The target is the putative threonylcarbamoyl-AMP synthase from Mycobacterium tuberculosis.

Target sequence: MTETFDCADPEQRSRGIVSAVGAIKAGQLVVMPTDTVYGIGADAFDSSAVAALLSAKGRGRDMPVGVLVGSWHTIEGLVYSMPDGARELIRAFWPGALSLVVVQAPSLQWDLGDAHGTVMLRMPLHPVAIELLREVGPMAVSSANISGHPPPVDAEQARSQLGDHVAVYLDAGPSEQQAGSTIVDLTGATPRVLRPGPVSTERIAEVLGVDAASLFG

Starting minibinder: SDVMSEEMEKFAISLGADPLEREMLNRLARVVQQLLLGGFSSSWIEDWIEKFLKYVSLDNARKFVVRYVKKDPNITDEDVQKLLDVFDVVEAKQ

This is the structural model for those sequences.
């Protein structure tokens, strides 16, 4: 049975997070707020749940799902080798609207789509998302819309698109940020900005000690 | 570690912080600690404190974060003074 919890109410937030944890552990999907857009999520290590996430969005394997983490420590087990600059960027911008693309640890037993041995990681700055992630571990998360439709500004819009494909909707009110995260690729010889976003290229360059122009070409 | 110590949790409770505010206080404190250790300017710290004000009270943030960073032997007295000055700047904006 699909249920929406109003996380502005502390009692509902507590019950909602317990319900969402149970849903994720059972291989079901959850919609949660983030510091960017609302996300639809699954246990990153449950390949059937991730496939259901892609199916619910109408999204192909050529668009692999990113992973959210609730702990700075968690990423060390997910990355093959921490690339130069990664610790500095995490120190400066996590939790927040910066995603890092890295080479995944080779032992990981997951299927996020056709990611070619890479993973996009972020720790979101939202207390509901962080609490859920601490309890369940890494989650595969994408924007909570059907592919090609606008990202929802609240849980009601997410529910109107995703319906009963999702077991639990965690409603923390309207999103304040409508842009997706800034994406930095750390898999190559030098860092590259793949997508501009709320974390500015200038601040990324400052943290890395490079010219901002070098991040594009 | 990003897990709140028993001592710091008891302190946050004594400040009247509910579980959501305690989680966010701990996250802010870790962010500020990392910015200080990384030598970031006061404007970086100011920006982060302001972001967290939707989740934490300024008074609780000042008390919790200062106490948290002082426990790190790599944080200098100069770093702590810089942080106190940033909290004063943020307070003046309120």

Every structure here is a prediction, and every effect on binding is computed from those models rather than measured.

Our first step puts L20T+E23L+W44I into the binder, and the result is predicted to bind far worse. In the starting design, L20 lies against target R13 and P127, E23 makes a salt bridge with target R134, and W44 covers target F93, R203, E206 and V207. The variant has no reliable placement, so we cannot say which loss matters.

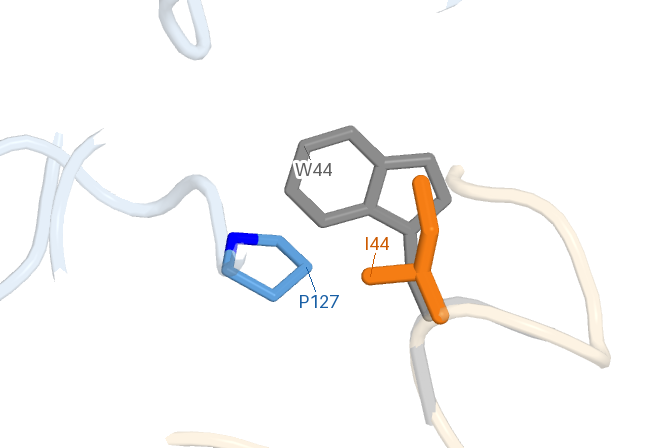
W44I and target P127, with the old binder overlaid on the new pose; old side chains are gray, new ones orange and target residues blue. These views use one predicted model apiece and draw its polar contacts as dashes; the text goes by what most predictions agree on, which may be fewer bonds.

Again from the start, M8D+E23L+R30Q comes out slightly behind in the prediction. Binder position 8 has no lasting contact, and position 30 stays against target W72. Leucine at 23 trades the salt bridge for packing along target I130, E131 and R134, while binder D2 loses hydrogen bonds to target S71 and W72.

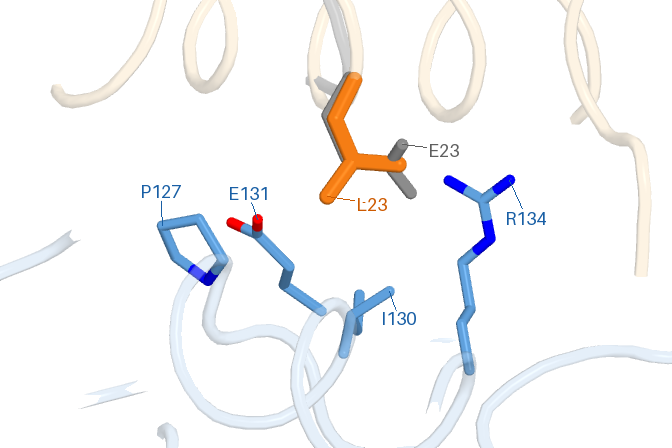
E23L among target P127, I130, E131 and R134.

Next, R30F+K54Y+Y55V is computed to be strongly unfavorable. It removes the arginine beside target W72, the lysine paired with target E176 and the tyrosine resting on target P127. The modelled complex is too uncertain to show what the new side chains do.

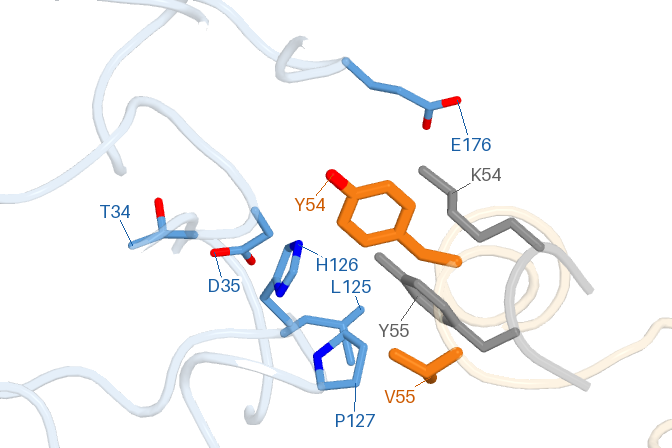
K54Y+Y55V with target T34, D35, L125, H126, P127 and E176.

With L20T+R27V+W44I, the design comes out ahead in the prediction and becomes the running best. Threonine at 20 hydrogen-bonds to target R13 while still touching P127. Valine at 27 sits against target W72 and P95, and removes a positive charge that lay close to target R134. Isoleucine at 44 gives up the tryptophan's contacts. Relief of charge repulsion is a plausible contributor, though the three replacements share the credit.

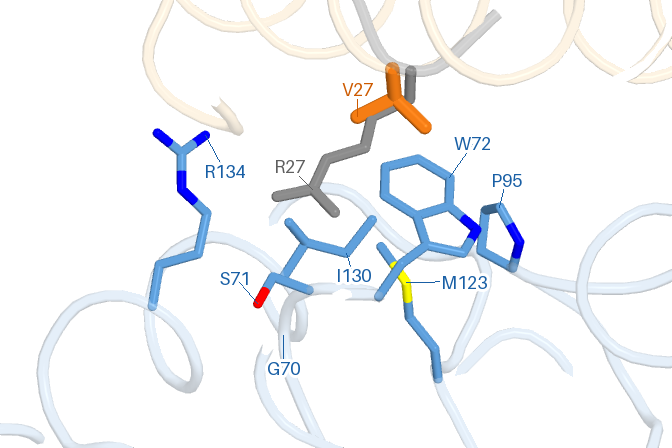
R27V near target W72, P95 and R134.

On that new background, E23W+W48E+K54H is predicted to be very damaging. Beforehand, E23 and K54 form salt bridges with target R13 and E176 respectively, and W48 spreads over target A92 through P95. Afterwards, no trustworthy pose emerges. Giving up two charge pairs and a broad aromatic contact together may be too much.

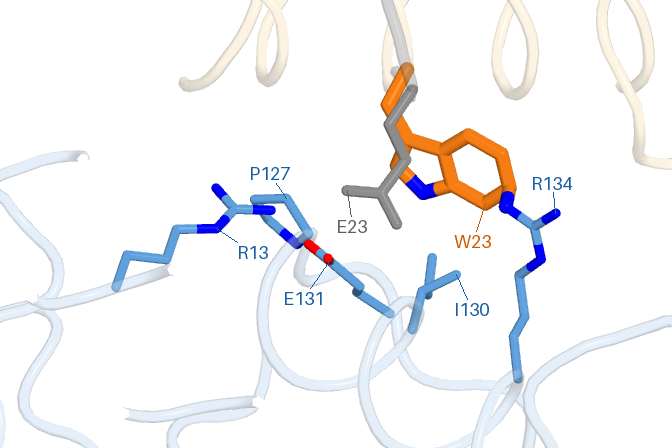
E23W beside target R13, P127, I130, E131 and R134.

M24F+F40W is predicted to bind much more weakly than the running best. Both replacements enlarge side chains that already reach the target, M24 at target P127 and F40 at target R91 and A92. Crowding is possible, but we have no dependable model of the variant to check.

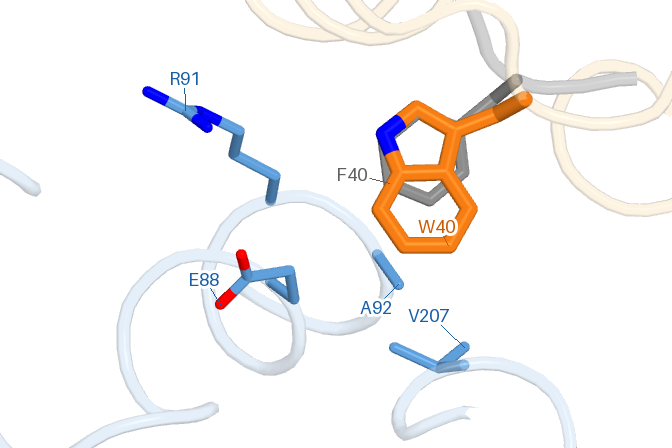
F40W with target E88, R91, A92 and V207.

Now take T20M+G38E, which falls far behind in the prediction. Methionine at 20 still touches target R13 and P127, but lacks the hydroxyl that hydrogen-bonded to the arginine. Glutamate at 38 gains a salt bridge with target R91, while binder F40 loses its hold on target R91 and A92. A new charge pair, it seems, need not repay what is lost around it.

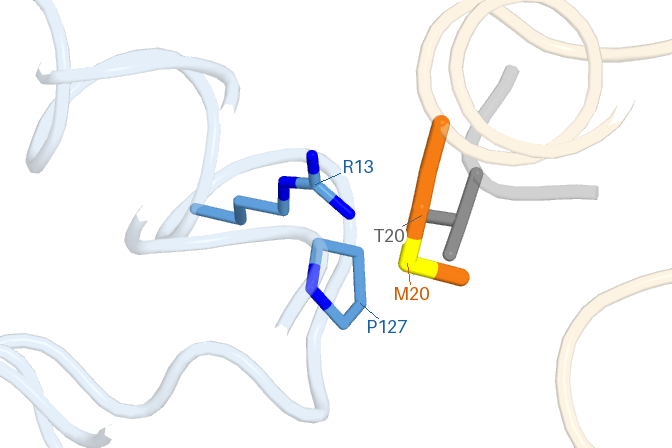
T20M next to target R13 and P127.

E23L on its own is predicted to bind far more tightly, and we carry it forward. The glutamate paired with target R13, but also sat near the negative charge of target E131. Leucine instead lies across target P127, I130, E131 and R134, and binder M24 now reaches target I130 too. The likely gain is nonpolar packing without repulsion, since even charged side chains offer carbon stems to lean on. Notice that the running best now contains all of the first step's replacements plus R27V, so that valine matters greatly in this combination.

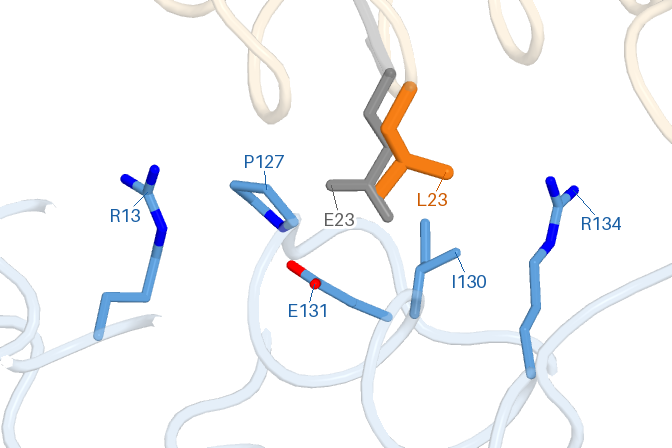
E23L with target R13, P127, I130, E131 and R134.

The next step, M24F+G38D+F52L, is computed to be highly unfavorable. Phenylalanine at 24 adds contacts with target L125 and H126, aspartate at 38 pairs with target R91, and leucine at 52 stays on target L125. Elsewhere, binder D2 loses its hydrogen bonds to the backbone of target W72 and H73. The local contacts look reasonable and do not explain so large a drop.

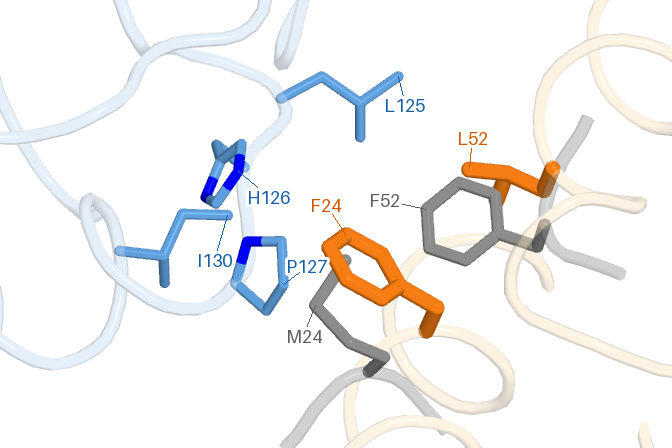
M24F+F52L around target L125, H126, P127 and I130.

R30Q alone is predicted to bind worse. Glutamine lies against target W72 much as arginine did, so little changes on the spot. The cost may be indirect, as binder D2 lets go of target W72 and H73 and makes a backbone hydrogen bond to target R134.

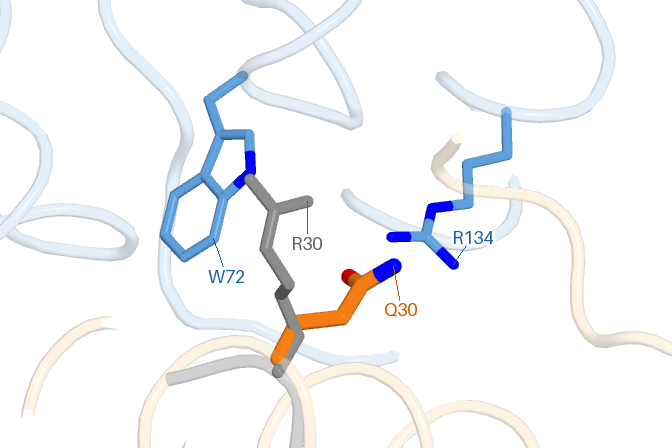
R30Q with target W72 and R134.

For V27K+K54N, the prediction is much weaker binding. The valine was against target P95, and the lysine at 54 was paired with target E176. The variant cannot be placed with confidence, but restoring a positive charge at 27, where arginine once sat near target R134, could hurt, as could losing the salt bridge.

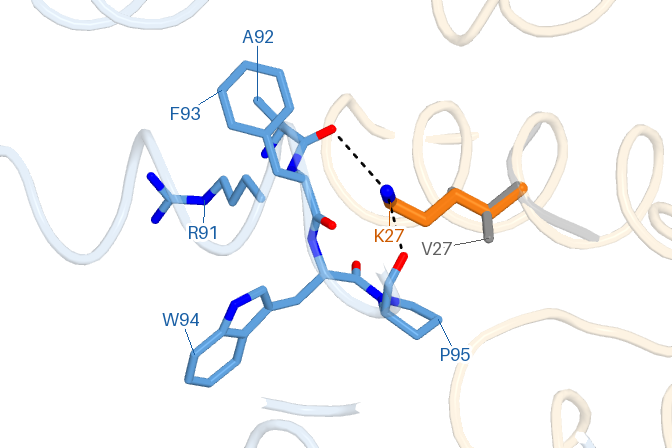
V27K and target R91 through P95, with the old binder overlaid on the new pose.

R30E+Q34Y+W48Q comes out about level in the prediction, so the running best stands. Glutamate at 30 pairs with target R134, and tyrosine at 34 leans on target W72 and R91. At 48, the tryptophan's packing against target F93 and P95 gives way to hydrogen bonds with the backbone of target R91, A92 and W94. In this company, a large ring at 48 appears dispensable.

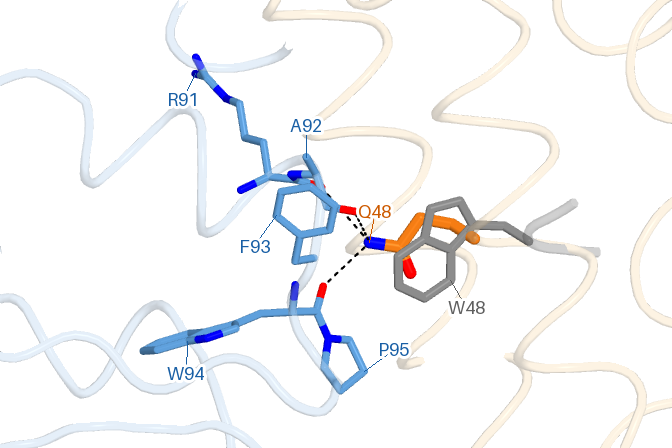
W48Q alongside target R91 through P95.

V3E+V27I+R30Q is predicted to be tolerated, with no gain to keep. Binder position 3 makes no stable contact either way, and position 30 remains on target W72. Isoleucine at 27 extends from target P95 to W72 and I130, which might offset the cost we saw for R30Q alone.

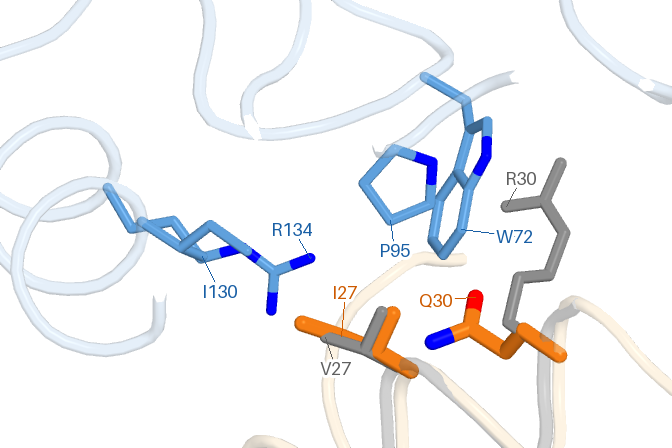
V27I+R30Q among target W72, P95, I130 and R134.

With D2N+M24V, the design is predicted to bind far worse. Asparagine at 2 hydrogen-bonds to target S71 and H73, but lacks the aspartate's charge and its bonds to the backbone of target W72 and H73. The shorter valine at 24 keeps target P127 and loses I130. Either replacement could be responsible.

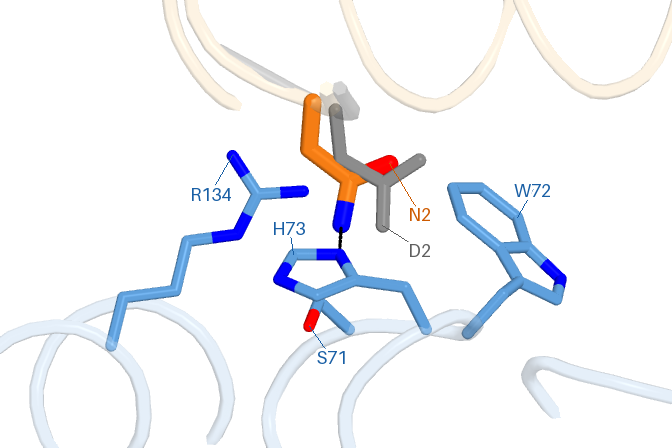
D2N near target S71, W72, H73 and R134.

The single replacement D2M is computed to be very unfavorable. Methionine touches target S71, W72 and M123, but makes none of the aspartate's hydrogen bonds. Here position 2 is isolated, and we can infer that its polar interactions are worth more than added nonpolar contact.

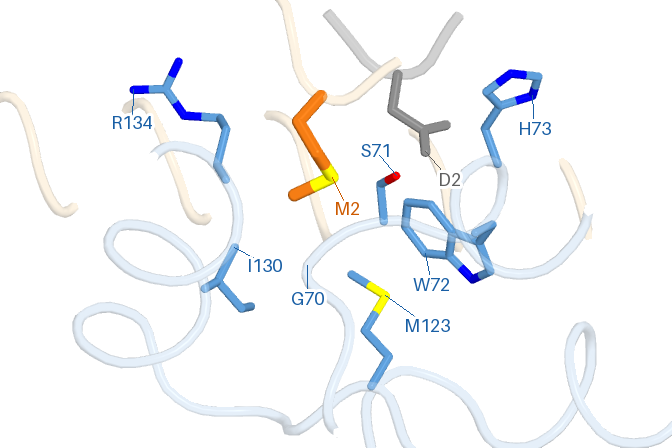
D2M with target S71, W72, H73 and M123.

R30Q+W48N is predicted to be advantageous and gives us a new running best. Glutamine at 30 leaves target W72 and only grazes target R134. Asparagine at 48 exchanges ring packing for a hydrogen bond to the backbone of target A92, and binder D2 picks up a salt bridge with target R134. Because R30Q alone fell behind on the same background, the improvement points to W48N, at least in this pairing. A small amide may suit that exposed stretch of backbone.

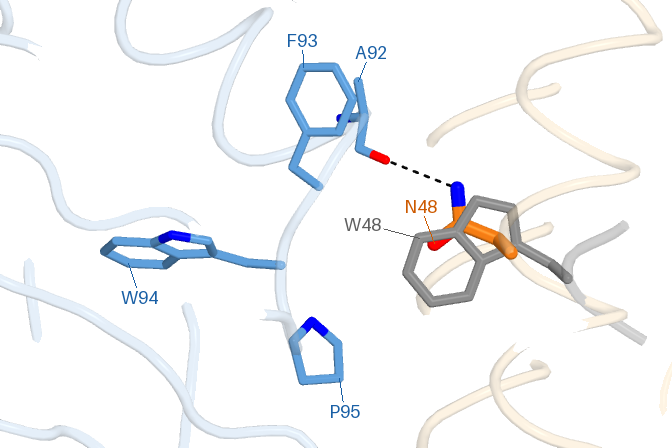
W48N beside target A92, F93, W94 and P95.

Y55W leaves predicted binding essentially unchanged, and we keep the tyrosine. Both rings rest on target H126 and P127, so the larger one finds no additional partner.

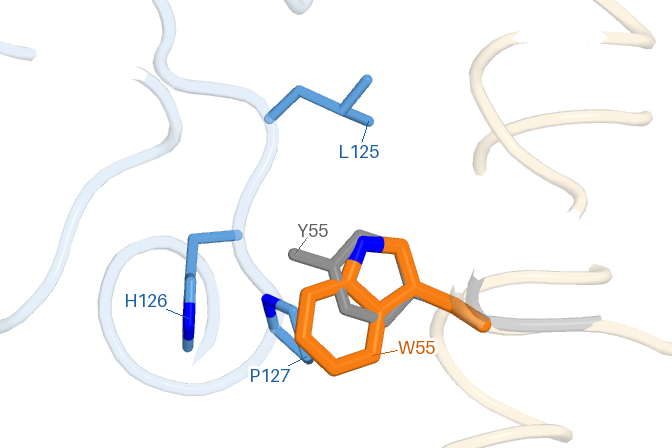
Y55W with target L125, H126 and P127.

S1H+L23E is computed to be roughly neutral and is not carried forward. Glutamate at 23 gives up packing against target P127 and I130 for salt bridges with target R13 and R134, again close to target E131. Histidine at 1 gains contacts with target S71, W72, M123 and R134. Those may compensate for losing the leucine, or glutamate may cost less on this background.

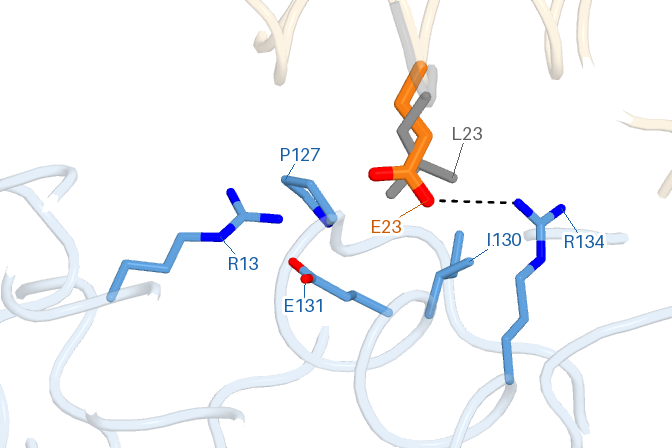
L23E among target R13, P127, I130, E131 and R134.

D47W+Y55I ties with the running best in the prediction and does not displace it. Tryptophan at 47 swaps a salt bridge with target R203 for packing against target F93, V199 and R203. Isoleucine at 55 keeps target P127 and touches L125 in place of H126. Taken together, the trades appear to balance.

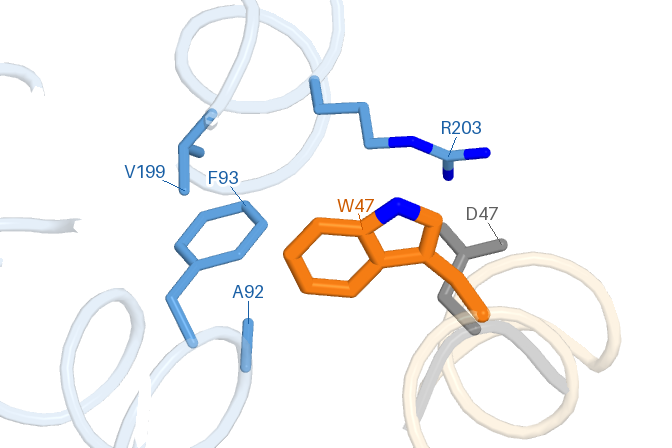
D47W near target A92, F93, V199 and R203.

The best design overall therefore carries L20T+E23L+R27V+R30Q+W44I+W48N. It is predicted to bind far better than the start, and its interface is modelled with confidence.

Final sequence: SDVMSEEMEKFAISLGADPTERLMLNVLAQVVQQLLLGGFSSSIIEDNIEKFLKYVSLDNARKFVVRYVKKDPNITDEDVQKLLDVFDVVEAKQ

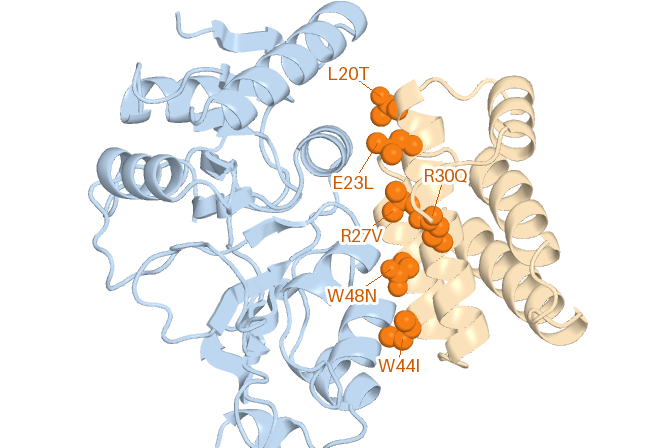
The whole final complex, with the target pale blue, the binder pale orange and the side chains that differ from the start as orange spheres.

So what does this target want from a binder? The predictions favor moderately sized nonpolar side chains over target P95, P127 and I130, supplied by binder L23, M24 and V27. Around that patch they favor short polar ones: D2 for target S71 and R134, T20 for target R13, and N48 for the backbone of target A92.

The best design also keeps F40 against target R91 and A92, F52 against target L125, and K54 paired with target E176, though these were changed only alongside other replacements. There seems to be more freedom at binder positions 47 and 55, and neither 44 nor 48 needs tryptophan.

The predictions argue against a positive charge at binder position 27 and against trading the hydrogen bonds at 2 for nonpolar bulk. More tentatively, they discourage resizing M24 or putting an acid at 38. They also favor judging replacements in context, since leucine at 23 appears both in variants that fall behind and in the step with the largest predicted gain.